Editing an antibody against a Halomonas RHS repeat protein

The surface this antibody covers is a run of beta strands and connecting loops on an RHS repeat domain-containing protein from Halomonas. Leucines and aromatic rings lie along the strands, interspersed with arginines and glutamates. The binder is an antibody Fv, with a heavy variable domain (VH) and a light one (VL).

Target sequence: RFYDEHGRPAQRIDADGSQTTLAYDEAGRLGELTLGNGAVYRFAYDAMDRLISETGPDGREQHYAYDAAGQLIERTEVNRPGPDGQPLVTRFDYDVNGRLTARHLPETDAAPASTERYQWRADGQLAGAEN

Starting design: VH: EVQLVESGGGLIQPGGSLRLSCVVSGFTVSSAGMSWIRQAPGKGLEWVSVIESSGYTRYADSVKGRFTISRDSSQNTLYLQMNSLRAEDTAVYYCARDSPENSAWGQGTLVTVSS VL: DIQMTQSPSPLSASVGDRVTITCQASQDIFDFLNWYQQKPGKAPKLLIHDATSLQAGVPSRFSGSGSGTDFTFTISSLQPEDIATYYCQQDLMYPFTFGGGTKVEIK

Backbone model:
Amino acid sequence: RFYDEHGRPAQRIDADGSQTTLAYDEAGRLGELTLGNGAVYRFAYDAMDRLISETGPDGREQHYAYDAAGQLIERTEVNRPGPDGQPLVTRFDYDVNGRLTARHLPETDAAPASTERYQWRADGQLAGAEN
Amino acid sequence: EVQLVESGGGLIQPGGSLRLSCVVSGFTVSSAGMSWIRQAPGKGLEWVSVIESSGYTRYADSVKGRFTISRDSSQNTLYLQMNSLRAEDTAVYYCARDSPENSAWGQGTLVTVSS
Amino acid sequence: DIQMTQSPSPLSASVGDRVTITCQASQDIFDFLNWYQQKPGKAPKLLIHDATSLQAGVPSRFSGSGSGTDFTFTISSLQPEDIATYYCQQDLMYPFTFGGGTKVEIK
Repeated sequence: RFYDEHGRPAQRIDADGSQTTLAYDEAGRLGELTLGNGAVYRFAYDAMDRLISETGPDGREQHYAYDAAGQLIERTEVNRPGPDGQPLVTRFDYDVNGRLTARHLPETDAAPASTERYQWRADGQLAGAEN
Repeated sequence: EVQLVESGGGLIQPGGSLRLSCVVSGFTVSSAGMSWIRQAPGKGLEWVSVIESSGYTRYADSVKGRFTISRDSSQNTLYLQMNSLRAEDTAVYYCARDSPENSAWGQGTLVTVSS
Repeated sequence: DIQMTQSPSPLSASVGDRVTITCQASQDIFDFLNWYQQKPGKAPKLLIHDATSLQAGVPSRFSGSGSGTDFTFTISSLQPEDIATYYCQQDLMYPFTFGGGTKVEIK
């Protein structure tokens, strides 16, 4: 890998010989990623440095929303409409310890809506997952 | 030969302070990003902090304001100053070079925070 | 923070079995995904970086696949020395979060 003047990864030679390029904003957060195929992704953050949007090369956008504790509760694929013409929305539920207990996947052209549920042991290890 | 050796762990009461050291050989401590990663007994890995080669630092929210990462290039040593320690800080603390192509980890040093 | 969710632990299998561990990221991390092996009392050892690239000296029975949010780590034929806890980690953006780990055991 190659690094910028701050020691951050700036360029990677991929296994196929192409290059992935990373560029950072003034706060040192990843602002832009260019993949080996030339696809460019841009990232935006809120005042708390949380990722709130990602914009891809074809105008695809993903938006992220958080609860008051800073946990990711919603991911929206804004311009990839589902079967009903609405954006694809994934929702996340947590227990009181901040551990993920459910992921609610939207219906897509390829798959029906589903819910993945997670059971956690007292030691913090994932005991089970079901959908 | 690359080696990272942590020290400074021990038993401390809540509210206390400790400074961990990671003596580095085989590369210059300032030539790469350096991280602290911790693991509570029987639990998973948790990223704690990084100091980038430029000196820019970043912290996990759980330690921000209490822990300070630093380095001394003349001694080739990475440090973690831990203040206001809590029971949930009990863990083995690893230092690591922040580079997948040149992955290197120390053996860890145990910090126990208990009354 | 990017949350990483791994397959349930422990995972019990017999010697010679194909073992598959999954890892899901809460947001697109492209191929910025590492797999670590940790044996009791030892530091983690990096096996796979960039989702699919084996570290030098890592046996070819280990492999990784996936991109975006869904990743898979595979041991093609489980050996007794592969008994360990396996962690995924994203390294796209700080904090470089780990999955909760999946302990592989022999039946």

Residues are numbered sequentially along each chain, not by an antibody scheme. All structures and binding changes here are a computational model's predictions rather than observations. Each variant is made from, and compared with, the best design so far, called the parent.

What does VH p.Tyr56Arg do in CDR-H2? Predicted affinity is about unchanged, and the parent stays. The tyrosine hydrogen-bonds to the backbone of target Ala27, and so does the arginine. Both side chains are long and can donate a hydrogen bond, which may make them interchangeable here.

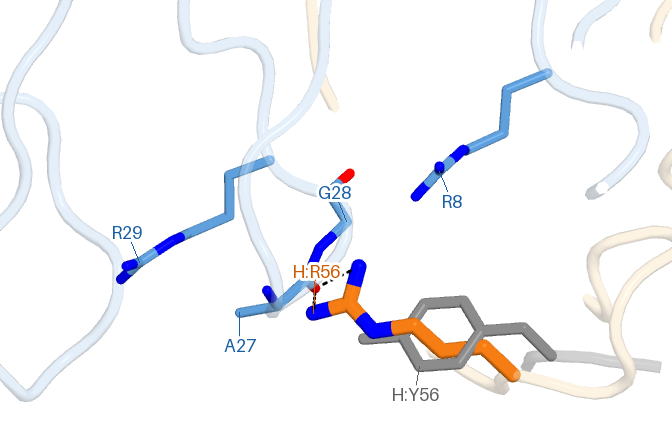
VH p.Tyr56Arg, with the old side chain in gray, the new one in orange, and target Arg8, Ala27, Gly28 and Arg29 in blue. Throughout, dashed lines are the polar contacts of just the one model drawn; some don't hold up in repeat predictions, and the text doesn't count them.

How does VL p.Phe32Pro fare in CDR-L1? It scores far below the parent and is dropped. The phenylalanine rests against target Leu22 and Leu33, whereas the variant cannot be placed reliably on the target. Proline removes the aromatic ring and restricts the loop's backbone, and either effect could be responsible.

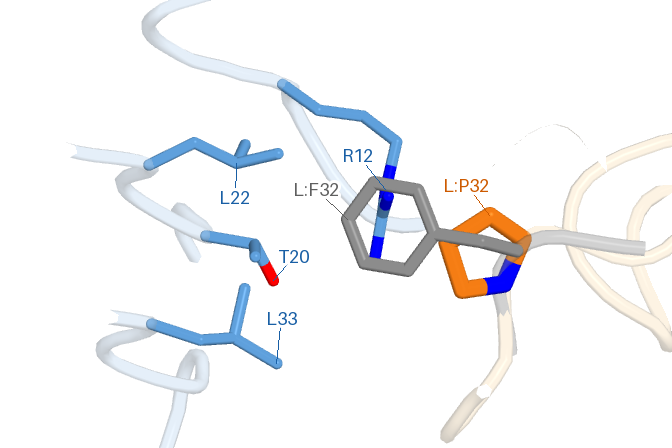
VL p.Phe32Pro beside target Arg12, Thr20, Leu22 and Leu33.

What follows from VL p.Met93Lys in CDR-L3? The variant scores level with the parent and is not kept. Lysine lies against target Leu30 as methionine does, presumably using the hydrocarbon part of its side chain. Elsewhere, VL Phe32 gains contact with target Arg12 and Thr20, while VL Asp50 loses its salt bridge to target Arg1.

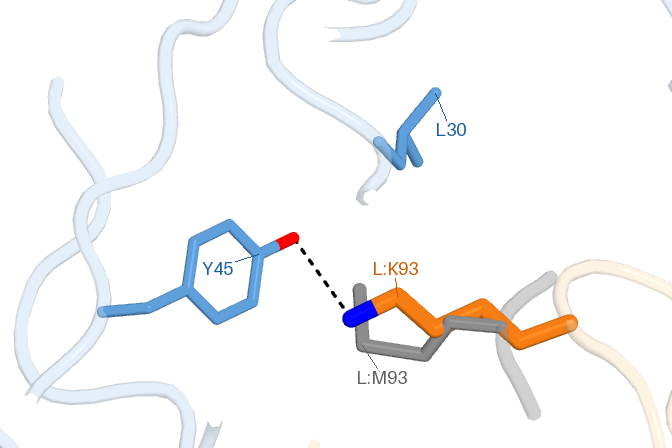
VL p.Met93Lys with target Leu30 and Tyr45.

What happens with VL p.Phe30Arg in CDR-L1? There is a large predicted loss, so the parent stands. The phenylalanine sits among target Leu33, Leu35, Tyr41 and Phe43, and with arginine the model finds no dependable arrangement of the complex. The likely reason is that this hydrophobic patch suits a nonpolar ring and offers a charged group little in return for shedding its water.

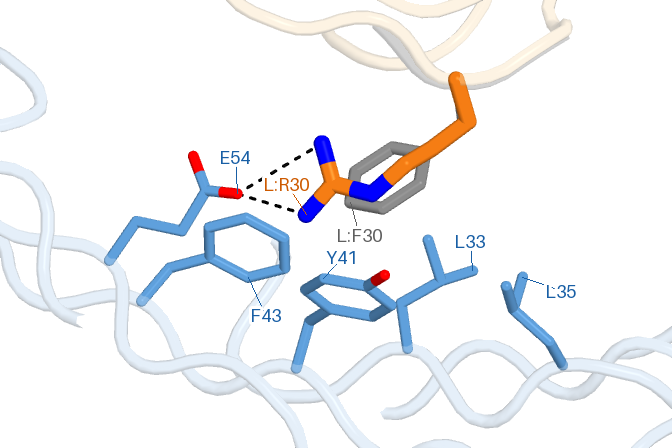
VL p.Phe30Arg among target Leu33, Leu35, Tyr41, Phe43 and Glu54.

How does the CDR-H2 pair VH p.Glu52Val/p.Tyr56Ala compare? Predicted affinity increases, and this variant becomes the parent. VH Glu52 lies against target Arg8, while the valine settles against target Gly7. The alanine gives up the tyrosine's hydrogen bond to target Ala27 and only grazes target His6. Among other shifts, the backbone of VH Asp98 gains a hydrogen bond to target Tyr3. Smaller side chains may let the two proteins' loops fit together better, but neither edit can be credited alone.

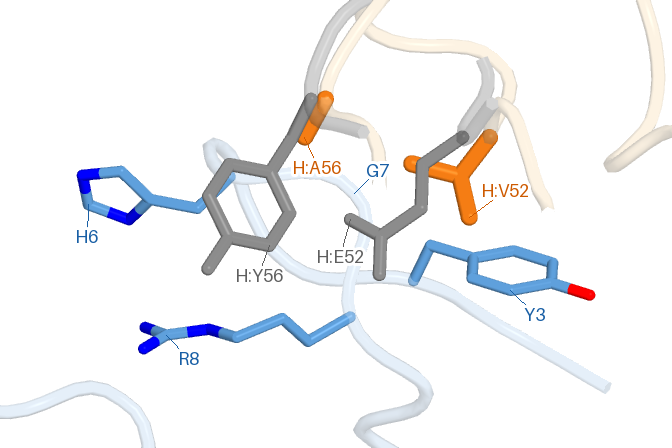
VH p.Glu52Val/p.Tyr56Ala, with the old binder laid onto the new pose, near target Tyr3, His6, Gly7 and Arg8.

What is the effect of VH p.Ser53Asp in the same loop? It brings a predicted gain and is carried forward. Neither serine nor aspartate keeps a steady contact with the target. The contact that does appear is remote from the edit, between VL framework Pro8 and target Ala127, so the contacts do not readily explain the result.

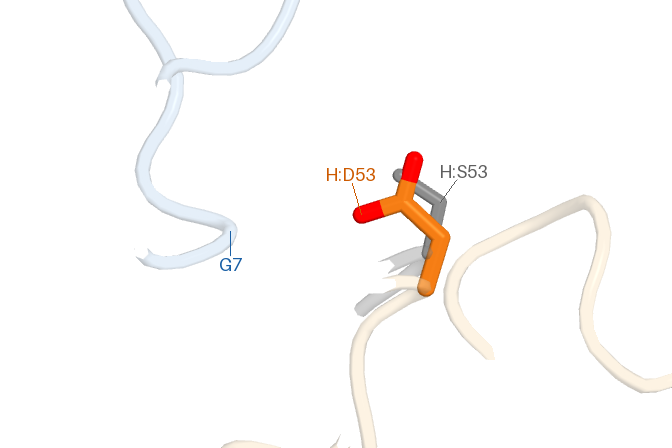
VH p.Ser53Asp shown with target Gly7.

Where does VL p.Asp91Gly, in CDR-L3, leave the design? It is less likely to bind, by the model, and the edit is discarded. The aspartate presses against target Arg1 and forms a salt bridge with it, while glycine makes no lasting contact. VH Glu101 also loses its hydrogen bond to that arginine's backbone. Taking a negative partner away from target Arg1 probably accounts for the loss.

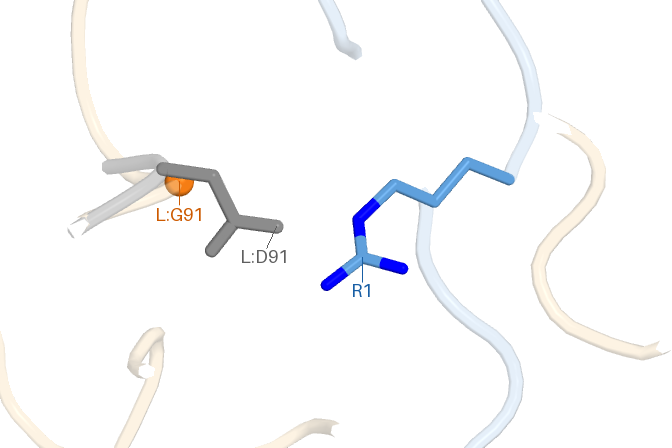
VL p.Asp91Gly next to target Arg1.

What comes of VL p.Asp50Trp/p.Asp91Tyr, in CDR-L2 and CDR-L3? Predicted affinity decreases sharply, and neither edit is kept. Tryptophan still touches target Arg12 but cannot reproduce the aspartate's salt bridge. Tyrosine loses the bridge to target Arg1 and merely brushes target Pro9, and CDR-H3 loses contacts with target Arg1 and Tyr3. Aromatic bulk seems a poor substitute for charge pairing, although each edit's share is unknown.

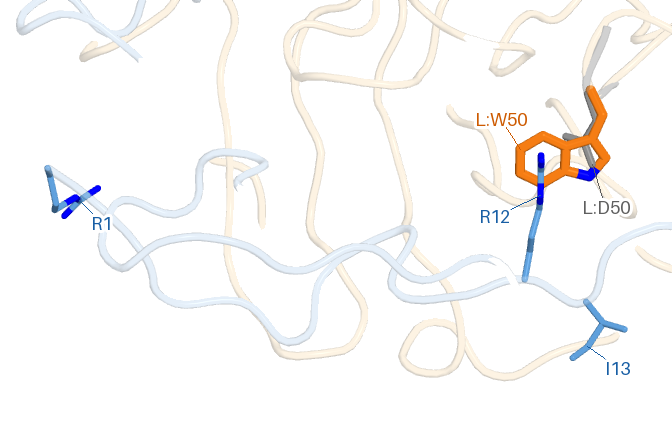
VL p.Asp50Trp with target Arg1, Arg12 and Ile13.

How does the model judge VH p.Glu101Asp/VL p.Asp28Ser? The pair scores below the parent and is set aside. In CDR-H3, the glutamate hydrogen-bonds to the backbone of target Arg1, which the shorter aspartate hardly reaches. In CDR-L1, serine removes a negative charge close to target Glu54 but also gives up packing against it, leaving only faint contact with target Glu54 and Tyr64. The lost contacts may outweigh any relief from repulsion, though the two edits cannot be separated.

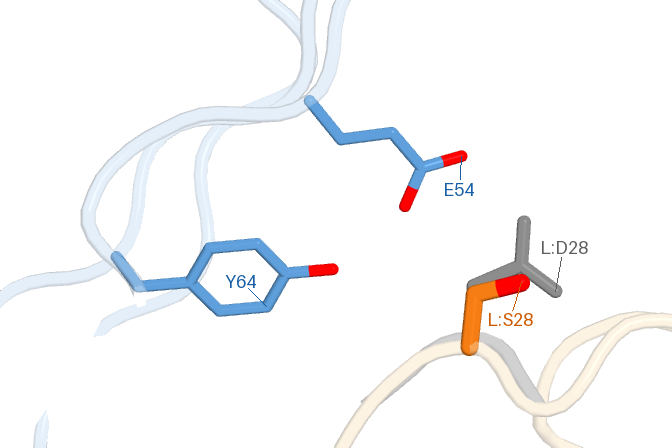
VL p.Asp28Ser beside target Glu54 and Tyr64.

What does VL p.Tyr94Leu change in CDR-L3? The variant is more likely to bind, by the model, and takes over as parent. Both side chains rest on target Pro9. VH Arg58 gains contact with target Gly7, while VH Asp98 loses its backbone hydrogen bond to target Tyr3 and VL Phe32 parts from target Leu22. The smaller leucine may fit the proline more comfortably, but these mixed changes give no firm explanation.

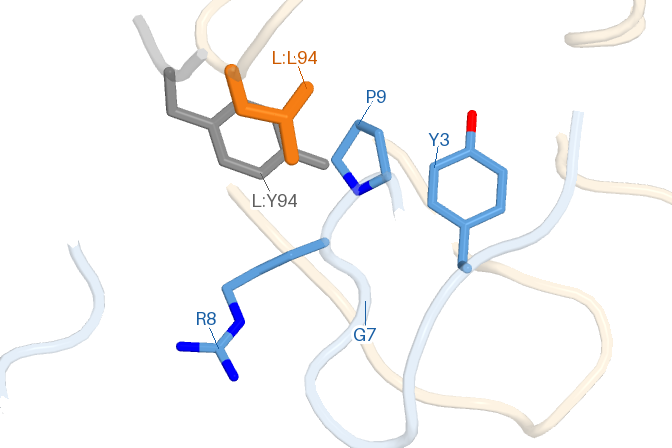
VL p.Tyr94Leu near target Tyr3, Gly7, Arg8 and Pro9.

What about VH p.Glu101Arg/VL p.Met93Leu? There is no clear predicted gain or loss, so the parent remains. VH Glu101 scarcely touches target Arg1 in this parent, and the arginine hydrogen-bonds to the backbone of target Ile13 and Asp14. The leucine keeps contact with target Leu30 and adds target Tyr24, but neighbouring VL Leu92 loses its own contact with that target leucine. New contacts need not add up to a net benefit.

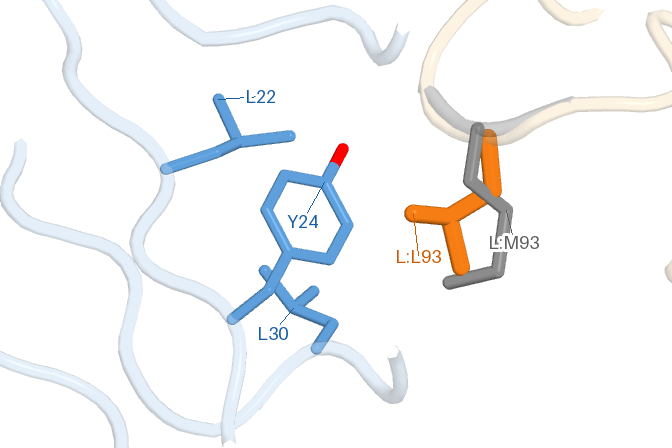
VL p.Met93Leu with target Leu22, Tyr24 and Leu30.

How does VL p.Ser53Thr perform in CDR-L2? It scores about the same as the parent and is not adopted. Serine and threonine both just skim target Ala15, so the extra methyl group apparently has little to work with. VL Phe32 regains contact with target Leu22, to no evident advantage.

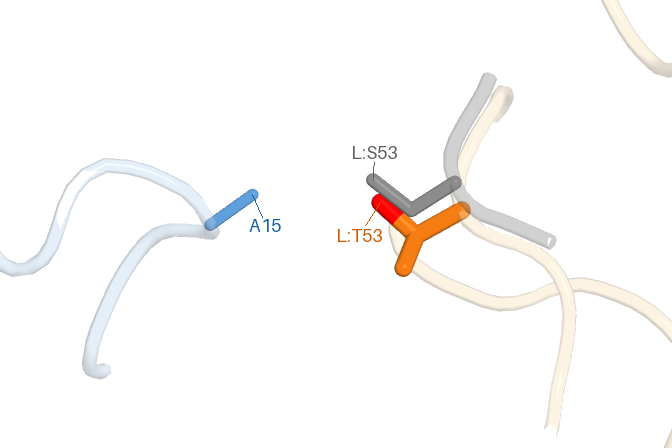
VL p.Ser53Thr alongside target Ala15.

What results from VL p.Leu92Tyr in CDR-L3? A predicted loss follows, and the leucine stays. It contacts target Leu30, while tyrosine spreads across target Leu22, Leu30 and Leu33. However, VH Asp98 loses its salt bridge to target Arg1, and VL Pro8 leaves target Leu126 and Ala127. The larger ring may shift the binder, adding local packing at the expense of distant contacts.

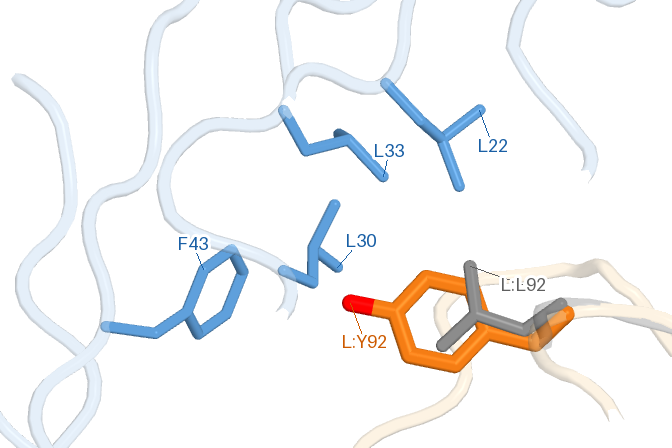
VL p.Leu92Tyr among target Leu22, Leu30, Leu33 and Phe43.

What does the added hydroxyl of VL p.Phe30Tyr do? Predicted affinity decreases, and the parent is retained. Tyrosine preserves the ring's contacts with target Leu33, Tyr41 and Phe43 and adds a hydrogen bond to target Glu54, but the backbone of VL Asp28 loses one to target Tyr64. The new bond may not repay that loss together with the cost of bringing a polar group to a hydrophobic patch.

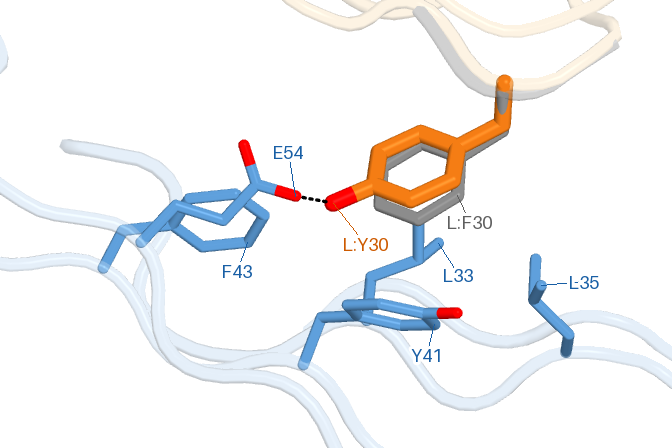
VL p.Phe30Tyr with target Leu33, Leu35, Tyr41, Phe43 and Glu54.

How does VH p.Ser99Asp turn out in CDR-H3? By the model it is about as likely to bind as the parent, which stays. The serine has no persistent target contact in this parent, and aspartate only brushes target Arg1. No salt bridge appears, suggesting that an opposite charge merely nearby is not enough.

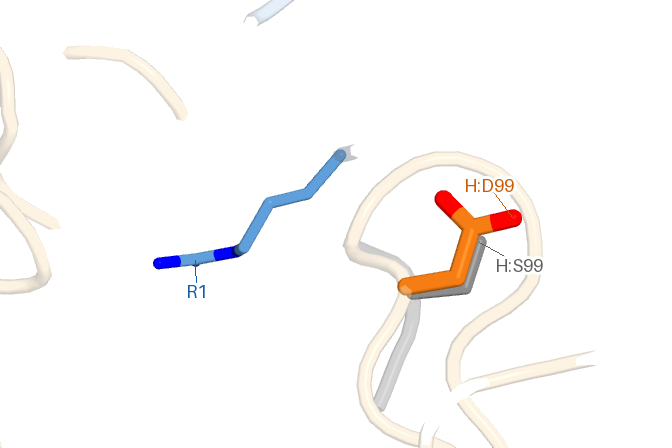
VH p.Ser99Asp near target Arg1.

What is the outcome of VH p.Val52Leu in CDR-H2? It scores far below the parent and is rejected. Leucine meets target Tyr3 and Gly7 just as valine does. Yet VH Arg58 leaves target Gly7, and target Arg1 loses both its salt bridge with VH Asp98 and its packing with VH Pro100. New contacts from VL Phe30 to target Leu35 and from the VL Asp91 backbone to target Arg1 do not compensate. The longer side chain plausibly props VH away from the surface.

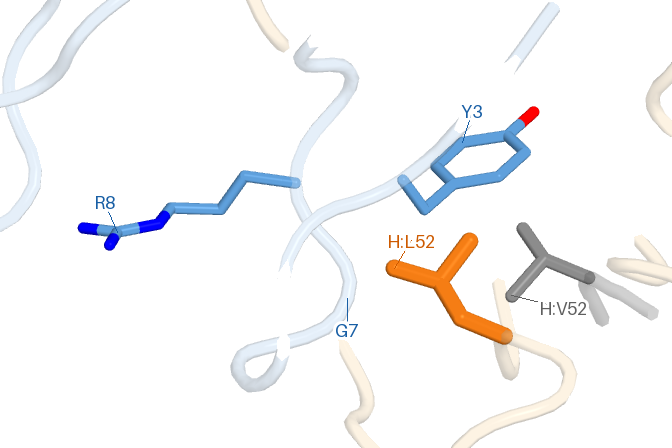
VH p.Val52Leu beside target Tyr3, Gly7 and Arg8.

The best design overall carries VH p.Glu52Val/p.Ser53Asp/p.Tyr56Ala and VL p.Tyr94Leu. It scores far above the starting design, and its interface is predicted with confidence.

Final design: VH: EVQLVESGGGLIQPGGSLRLSCVVSGFTVSSAGMSWIRQAPGKGLEWVSVIVDSGATRYADSVKGRFTISRDSSQNTLYLQMNSLRAEDTAVYYCARDSPENSAWGQGTLVTVSS VL: DIQMTQSPSPLSASVGDRVTITCQASQDIFDFLNWYQQKPGKAPKLLIHDATSLQAGVPSRFSGSGSGTDFTFTISSLQPEDIATYYCQQDLMLPFTFGGGTKVEIK

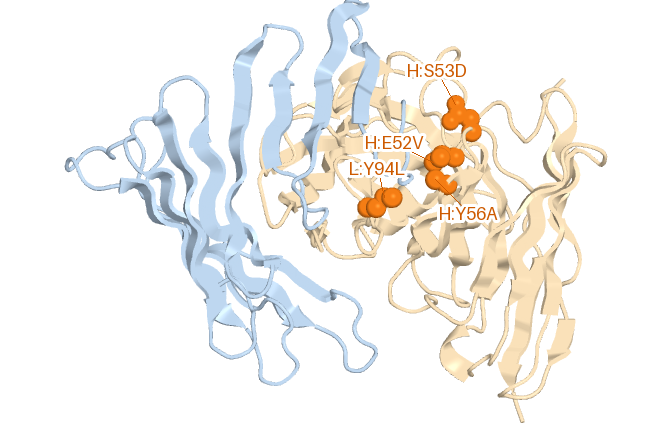
The whole final complex, with the target in pale blue, the binder in pale orange, and side chains that differ from the start as orange spheres.

On this target's hydrophobic surface, the predictions favor nonpolar side chains of well-matched size. VL Phe30 covers target Leu33, Tyr41 and Phe43, and is preferred to both tyrosine and arginine. VL Phe32 supplies another ring against target Arg12, Thr20 and Leu33. Leucine is favored over tyrosine at VL 92, on target Leu30, and at VL 94, on target Pro9, while VL 93 is more tolerant.

At the target's arginines, the predictions favor acidic side chains that form direct salt bridges. VL Asp91 and VH Asp98 pair with target Arg1, and VL Asp31 and Asp50 with target Arg12, although only VL Asp91 is tested alone. VL Pro8, Gln24 and Asp70 extend the modelled interface toward the target's other end, but their preferences are untested.

Beside the target's loop at His6 and Gly7, the favored CDR-H2 has compact side chains, VH Val52 together with Ala56, along with an aspartate at VH 53 whose benefit is unexplained. The predictions argue against enlarging VH Val52 to leucine, putting proline at VL 32, adding polarity at VL 30, or trading established salt bridges for aromatic bulk.